Client: A helix threonine lies between two aromatic rings of my starting antibody Fv. The target is a DNA-binding helix-turn-helix protein from Megasphaera.

Target: MPKVNLEFIKKRRKELHITQAEMATALGLSSSSGYNHYENGNRRFTANIMPMMAKILKCSIENLYT

Starting Fv: VH: EVQLVESGGGLVQPGGSLRLSCAASGFIEDYLFLSWVRQAPGKGLEWVATITVEVGITYYLDSVKGRFTISRDSSKNTLYLQMNSLRAEDTAVYYCAPLGSGPSSYWGQGTLVTVSS VL: DIQMTQSPSSLSASVGDRVTITCKASQNINKNLAWYQQKPGKAPKTLIYLASKLQTGVPSRFSGSGSGTDFTLTISSLQPEDFATYFCLQLEEIPFTFGQGTKVEIK

Backbone model:
Amino acid sequence: MPKVNLEFIKKRRKELHITQAEMATALGLSSSSGYNHYENGNRRFTANIMPMMAKILKCSIENLYT
Amino acid sequence: EVQLVESGGGLVQPGGSLRLSCAASGFIEDYLFLSWVRQAPGKGLEWVATITVEVGITYYLDSVKGRFTISRDSSKNTLYLQMNSLRAEDTAVYYCAPLGSGPSSYWGQGTLVTVSS
Amino acid sequence: DIQMTQSPSSLSASVGDRVTITCKASQNINKNLAWYQQKPGKAPKTLIYLASKLQTGVPSRFSGSGSGTDFTLTISSLQPEDFATYFCLQLEEIPFTFGQGTKVEIK
């Protein structure tokens, strides 16, 4: 089973100069702490979120997995 | 760099409707979201609505929910604000703004909406 | 909702003065705060984003600091073109909220 590449997601977000609060707004999440739980591994990204992540981070869905 | 130009303001009676446009001259996909911000004469700034560029999620100020609709047409590179059931307190200059950390921070010049009998 | 309170509401200053404007959030917004400058009859212009990062083309006499709930905009040596109204904006959560503004006037 492919595993979400949290290191890539964090690195790519920072490369694009996107804050966690901006990620939260762009994904329909309530605040930066809601997004932080996903990025630090406390909560699994859902199947609905992953295509949006790829669009926001300007990468392929495959890049989001190991 | 993205330039933003608002249009569609004018004088309208209470209960009326108006559609504001914001034409963009650059690649708006570099923004995460775009917003409408208003300023009543002699007053401060008030956020009105936001649309997320890639996904199209919309957010509204509570006082405009159900009356205003933010949208965009990617084929025309244009942001819209449809304003229905207008009230005197909606009188303001409306700005199209790239709030957040996108490639350009220039707001549009604004378009005046006056709601008066 | 997050309330943003600016201080002072207005101030008078002379060219060359050091000017400090503060913005206080009702809850933690991390560094998700921006500062804007608005001159009469003009659109606002971004000065600072992420509390402390200077926007391209903004003079280095402008600086921002703070994190959490307390934020400061500083103009190290006020210039004639700096007489304007300044607003903070929190971008931590919807609804996005502005401070009420600080008018900087010539003394």
């Amino acid at each position: 089973m492919p595993k979400v590449n949290l290191e890539f997601i964090k690195k790519r977000r920072k490369e694009l100069h996107i804050t966690q609060a901006e990620m939260a707004t762009a994904l329909g999440l309530s605040s930066s702490s809601g997004y932080n739980h996903y990025e630090n591994g406390n909560r699994r990204f859902t199947a609905n979120i992953m295509p949006m992540m790829a669009k926001i981070l300007k990468c392929s869905i495959e890049n989001l997995y190991t | 760099e993205v330039q933003l130009v608002e249009s569609g303001g004018g004088l309208v009676q209470p209960g009326g409707s108006l559609r504001l446009s914001c034409a963009a001259s650059g690649f708006i996909e570099d923004y995460l979201f775009l917003s409408w911000v208003r300023q009543a004469p002699g007053k401060g700034l008030e956020w009105v609505a936001t649309i997320t560029v890639e996904v199209g999620i919309t957010y509204y100020l509570d006082s405009v929910k159900g009356r205003f609709t933010i949208s965009r047409d990617s084929s025309k590179n244009t942001l819209y604000l449809q304003m229905n059931s207008l009230r005197a307190e909606d009188t303001a200059v409306y700005y199209c703004a790239p709030l957040g950390s996108g490639p350009s921070s220039y707001w549009g010049q604004g378009t005046l909406v006056t709601v008066s009998s | 909702d997050i309330q943003m309170t600016q201080s002072p509401s207005s101030l008078s200053a002379s060219v060359g003065d050091r000017v400090t404007i503060t913005c206080k959030a009702s809850q933690n917004i991390n560094k998700n705060l921006a500062w804007y400058q608005q001159k009469p009859g003009k659109a606002p212009k971004t000065l600072i984003y992420l509390a402390s990062k200077l926007q391209t083309g903004v003079p280095s006499r402008f600086s921002g600091s703070g994190s959490g709930t307390d934020f400061t905009l500083t103009i190290s040596s006020l210039q004639p073109e700096d007489f304007a109204t300044y607003f903070c904006l929190q971008l931590e959560e919807i609804p996005f909220t502005f401070g009420q503004g600080t008018k900087v006037e010539i003394k």

Consultant: That is Thr25, beside VH Phe33 and VH Tyr59. Numbering is sequential along each chain, and residues without VH or VL belong to the target. All structures and binding effects here are computed, not measured, and may be mistaken. Each candidate is compared with the reference, the best design so far.

Client: Assume VH p.Val55Ile + VH p.Gly102Arg are introduced. The CDR-H2 valine touches Met52; the CDR-H3 glycine has no steady partner. Is binding predicted to drop?

Consultant: No, it's predicted to rise, and this becomes the reference. The larger isoleucine reaches Lys55 as well as Met52, while the arginine hydrogen-bonds to the Leu16 backbone. Either could help.

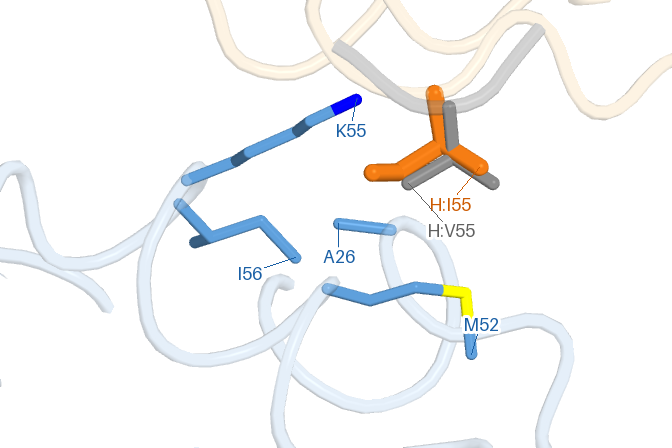
VH p.Val55Ile near Met52, Lys55 and Ile56, with the old side chain gray, the new orange and the target blue. Dashes in these pictures mark polar contacts in a single prediction; the text follows the consensus of the predictions, so the two can differ.

Client: Report the expected outcome of VH p.Tyr59Met + VH p.Arg102Tyr + VL p.Asn30Ser + VL p.Glu93Pro. The CDR-H2 tyrosine rests on Thr25 and hydrogen-bonds to the Thr25 and Gly28 backbones. The arginine bonds to Leu16, the asparagine to Ser32, and the glutamate touches Ser31.

Consultant: Likely much impaired relative to the reference. Methionine still touches Thr25, but the hydrogen bonds from all three positions disappear, and proline only grazes Ser30. Those combined polar losses probably explain it.

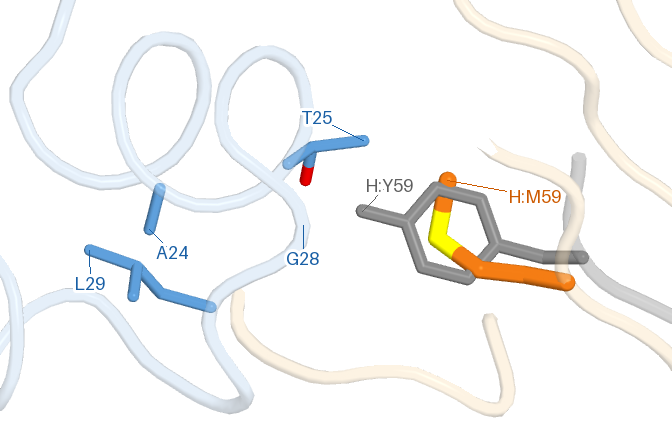
VH p.Tyr59Met near Thr25 and Gly28.

Client: So if I introduce VH p.Tyr59Gln + VL p.Glu93Ile, replacing that tyrosine and the CDR-L3 glutamate against Ser31, does binding go down?

Consultant: Yes, it drops in the prediction. Glutamine keeps the Thr25 backbone bond but loses the Gly28 bond and the ring's packing. Isoleucine only brushes Ser30 and Ser31. A hydrogen bond alone may not substitute for tyrosine.

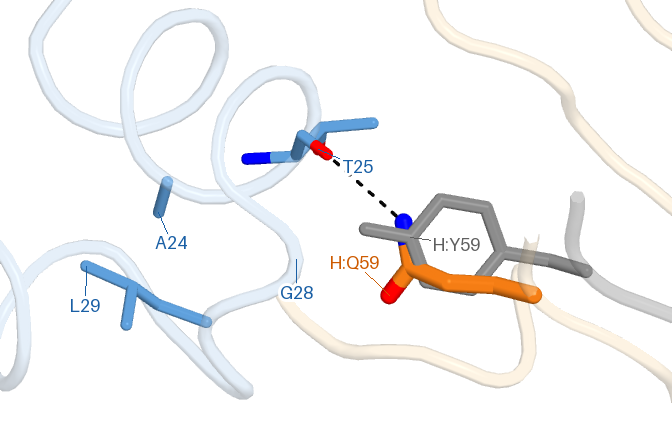
VH p.Tyr59Gln beside Thr25 and Gly28.

Client: Assume VH p.Leu32Arg + VH p.Phe33Asn + VH p.Glu54Tyr + VH p.Tyr59Thr. In CDR-H1, leucine touches Ile18 and Glu22, and phenylalanine Glu22 and Thr25. The glutamate salt-bridges Lys58; the tyrosine holds Thr25 and Gly28. Is a drop predicted?

Consultant: Yes, a large one. No reliable bound arrangement emerges, so contacts can't be read. Removing both rings around Thr25 and charging a hydrophobic position plausibly costs too much.

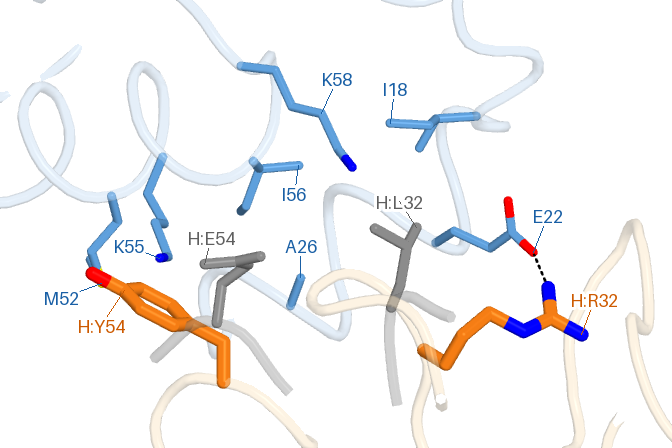
VH p.Leu32Arg + VH p.Glu54Tyr with Ile18, Glu22, Lys55 and Lys58.

Client: What is the expected outcome of VH p.Thr52Val? This CDR-H2 threonine sits against Ala26.

Consultant: Likely improved, giving a new reference. Valine keeps that contact and trades a hydroxyl for a methyl, which probably suits the nonpolar alanine. VH Leu32 also gains Ala26 and Ile56, although VH Ile57 loosens from Leu27 and Gly28.

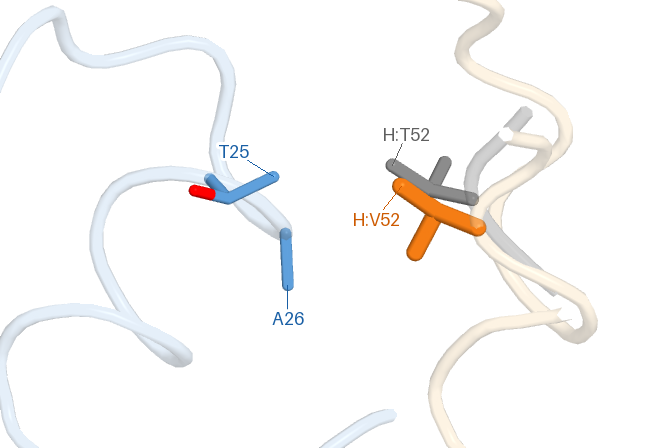
VH p.Thr52Val next to Thr25 and Ala26.

Client: If I introduce VH p.Tyr59Lys + VL p.Asn32Tyr, does binding go down? The tyrosine now contacts and hydrogen-bonds Thr25; the CDR-L1 asparagine touches Ala21.

Consultant: Yes, modelled binding falls. The new VL tyrosine spreads across Thr19, Ala21 and Ser32, but lysine only skims Thr25 and Gly28. The lost ring and backbone bond may outweigh the added surface.

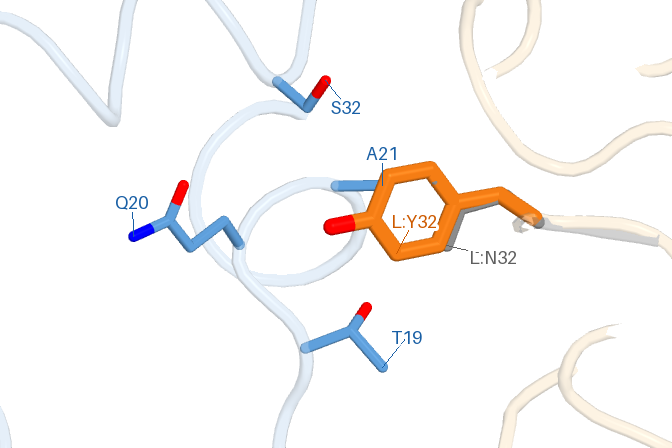
VL p.Asn32Tyr among Thr19, Ala21 and Ser32.

Client: Suppose VH p.Phe33Tyr + VH p.Tyr59Arg + VH p.Gly100Asp + VH p.Ser101Asn. The phenylalanine covers Glu22, Thr25 and Ala26, and the tyrosine holds Thr25. In CDR-H3, glycine grazes Glu22 and serine bonds to it through backbone and side chain. Is binding predicted to drop?

Consultant: Yes, sharply. Arginine leaves Thr25, and the new tyrosine misses Ala26. Asparagine gains a bond to Thr19 but keeps only its backbone bond to Glu22. Aspartate puts negative charge near that glutamate, which may add repulsion.

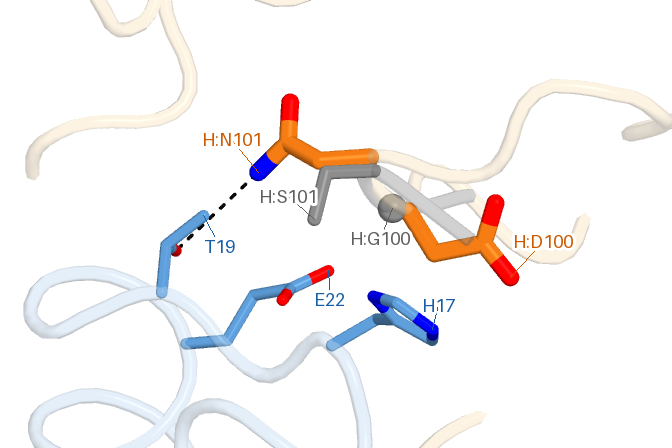
VH p.Gly100Asp + VH p.Ser101Asn near Thr19 and Glu22.

Client: Report the expected outcome of VH p.Phe33Trp + VH p.Arg102Phe. The phenylalanine spans Glu22, Thr25 and Ala26; the arginine currently has no stable contact.

Consultant: Likely far weaker than the reference. Tryptophan misses Ala26, the new phenylalanine finds no partner, and VL Asn30 and VL Glu92 each lose a bond to Ser32. The bulkier ring may shift the whole Fv, though its effect isn't isolated.

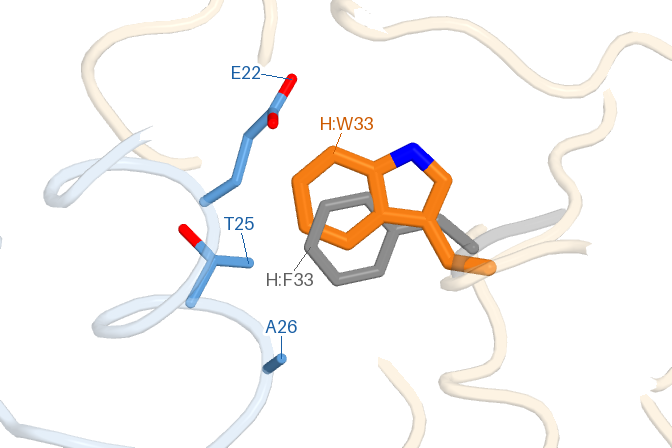
VH p.Phe33Trp by Glu22, Thr25 and Ala26.

Client: So with VH p.Glu29Asp + VH p.Phe33Pro, does binding go down? The glutamate's backbone bonds to Lys58, and the phenylalanine lies on that same helix patch.

Consultant: Yes, it's predicted to fall steeply. Aspartate salt-bridges Lys58 and proline still touches Glu22 and Thr25, but VH Leu32 loses Glu22, Ala26 and Ile56. Proline may be reshaping CDR-H1.

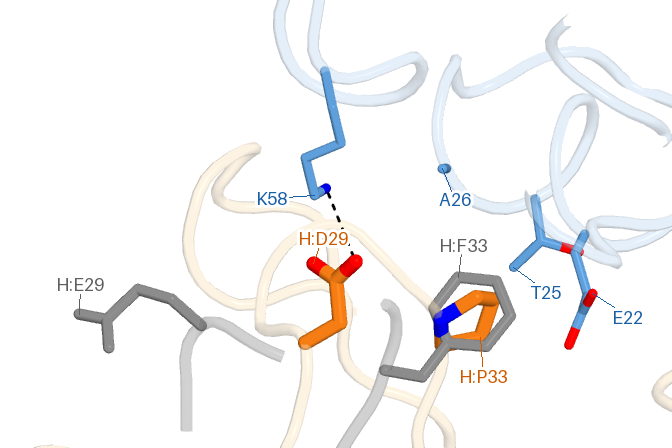
VH p.Glu29Asp + VH p.Phe33Pro with Glu22, Thr25, Ala26 and Lys58.

Client: Assume VH p.Glu54Tyr alone. Here the glutamate only lightly contacts Lys55 and Lys58. Is binding predicted to drop?

Consultant: Yes, it's predicted to weaken. Tyrosine lies against both lysines, but VH Glu29 loses its bond to Lys58. Negative charge probably serves this positive patch better than extra packing does.

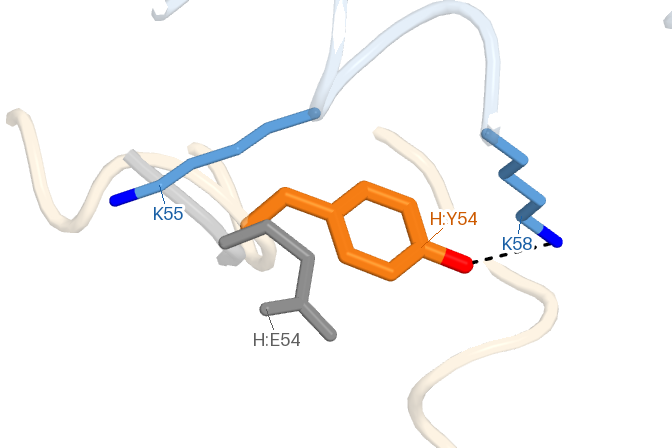
VH p.Glu54Tyr beside Lys55 and Lys58.

Client: Give the expected outcome of VH p.Ile57Arg + VL p.Ile94Pro. The VH isoleucine skims Ala26, Leu27, Gly28 and Met52; the VL one touches Thr25.

Consultant: Likely improved, so both enter the reference. Arginine hydrogen-bonds to the Ala26 and Leu27 backbones and lies against Gly28. Free carbonyls at a helix end suit its positive donor group. Proline keeps Thr25 and may stiffen CDR-L3, so credit is unresolved.

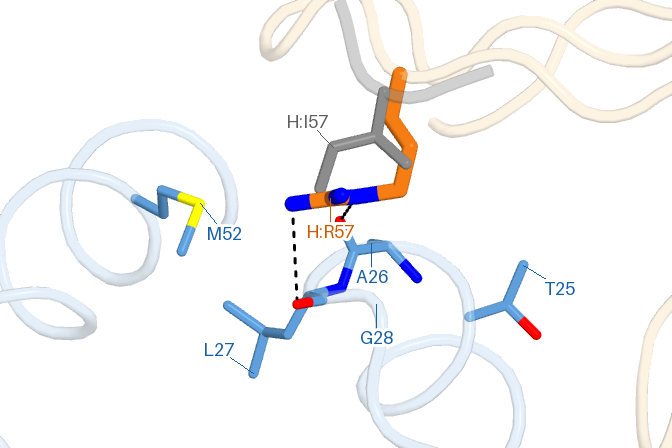
VH p.Ile57Arg near Ala26, Leu27 and Gly28.

Client: If I introduce only VH p.Phe33Tyr, where the ring meets Glu22, Thr25 and Ala26, does binding go down?

Consultant: No, it holds about steady in the prediction, and the reference stays. Tyrosine keeps Glu22 and Thr25, while VH Leu32 picks up the Ala26 contact it drops. This suggests the other replacements drove the earlier loss involving this tyrosine.

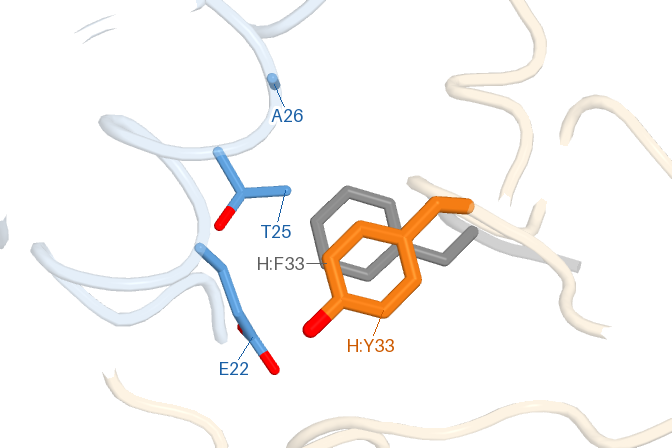
VH p.Phe33Tyr against Glu22, Thr25 and Ala26.

Client: Assume VH p.Ser104Gly + VL p.Leu50Thr + VL p.Glu93Gly + VL p.Phe96Trp. The serine has no steady partner, and the CDR-L2 leucine touches Thr19. The glutamate brushes Thr25 and Ser30, the phenylalanine just Thr25. Is a drop predicted?

Consultant: No, a rise, and the reference takes all four. Tryptophan settles against Thr25, threonine eases away from Thr19, and the glycines contribute little or no contact. Fuller enclosure of Thr25 is a plausible reason, but no replacement is isolated.

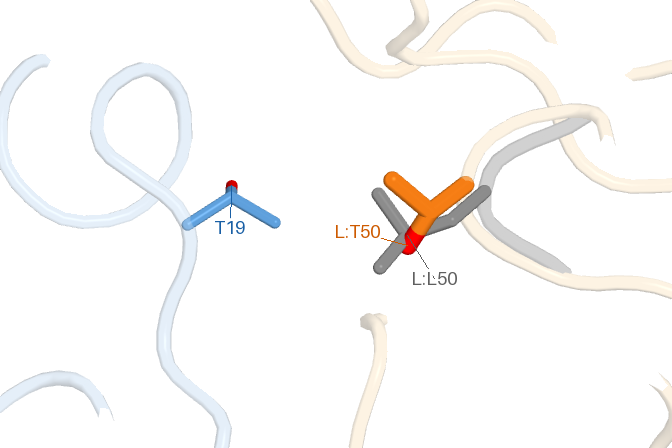
VL p.Leu50Thr next to Thr19.

Client: Report the expected outcome of VL p.Asn30Tyr + VL p.Pro94Phe. The asparagine hydrogen-bonds to Ser32, and the proline touches Thr25.

Consultant: Likely impaired relative to the reference. Tyrosine merely grazes Ser32 and Ser33, while phenylalanine keeps Thr25. The small polar serine probably favors a compact hydrogen-bonding partner.

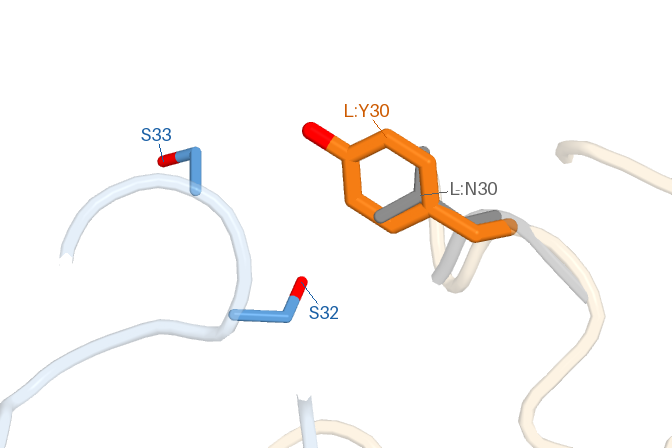
VL p.Asn30Tyr near Ser32 and Ser33.

Client: So if I introduce VH p.Pro103Leu, where the CDR-H3 proline rests on His17, does binding go down?

Consultant: No, predicted binding stays about level, and the reference stands. Leucine has no steady contact, so the His17 contact seems to matter little.

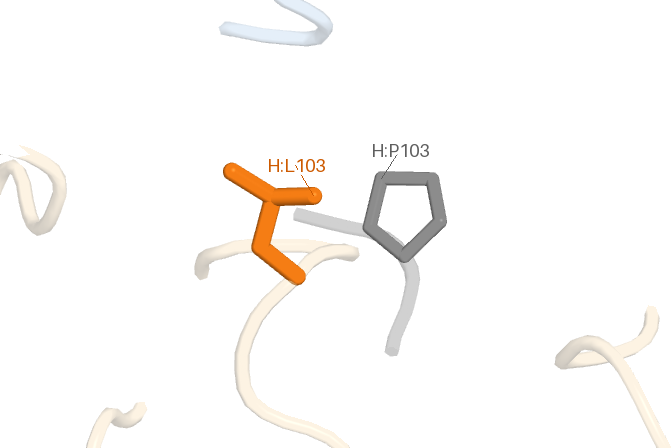
VH p.Pro103Leu, with the old binder laid onto the new pose and no target residue near enough to draw.

Client: Which design comes out best overall?

Consultant: The one carrying VH Val52, Ile55, Arg57, Arg102 and Gly104 with VL Thr50, Gly93, Pro94 and Trp96. It is predicted to bind far better than the start, with a confidently modelled interface.

Its sequence: VH: EVQLVESGGGLVQPGGSLRLSCAASGFIEDYLFLSWVRQAPGKGLEWVATIVVEIGRTYYLDSVKGRFTISRDSSKNTLYLQMNSLRAEDTAVYYCAPLGSRPGSYWGQGTLVTVSS VL: DIQMTQSPSSLSASVGDRVTITCKASQNINKNLAWYQQKPGKAPKTLIYTASKLQTGVPSRFSGSGSGTDFTLTISSLQPEDFATYFCLQLEGPPWTFGQGTKVEIK

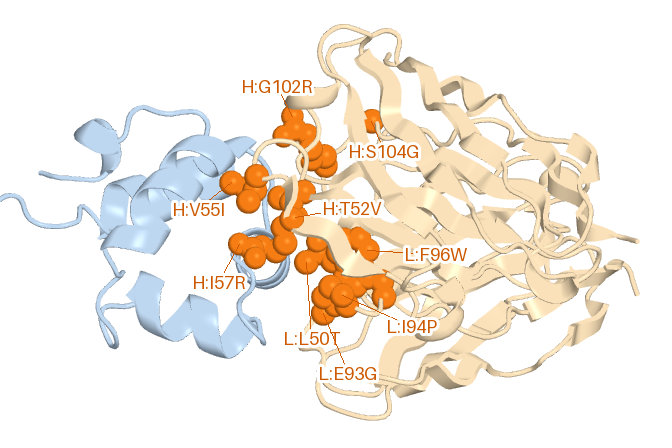
The whole final complex, with the target pale blue, the binder pale orange and side chains differing from the start as orange spheres.

Client: What does this target want from a binder?

Consultant: The predictions favor rings around Thr25: VH Tyr59 with its backbone hydrogen bond, phenylalanine or tyrosine at VH 33, and VL Pro94 and Trp96. They favor aliphatic side chains at VH 32, 52 and 55 against Ile18, Ala26, Met52 and Ile56. The polar partners are VH Arg57 for the Ala26 backbone, VH Glu54 for Lys58, VH Ser101 for Glu22, and VL Asn30 and Glu92 for Ser32.

Tyrosine at VH 54 is disfavored on its own. From combined replacements, and so less certainly, the predictions also argue against losing VH Tyr59, putting tryptophan or proline at VH 33, placing an acid beside Glu22, or giving up the hydrogen bonds to Ser32.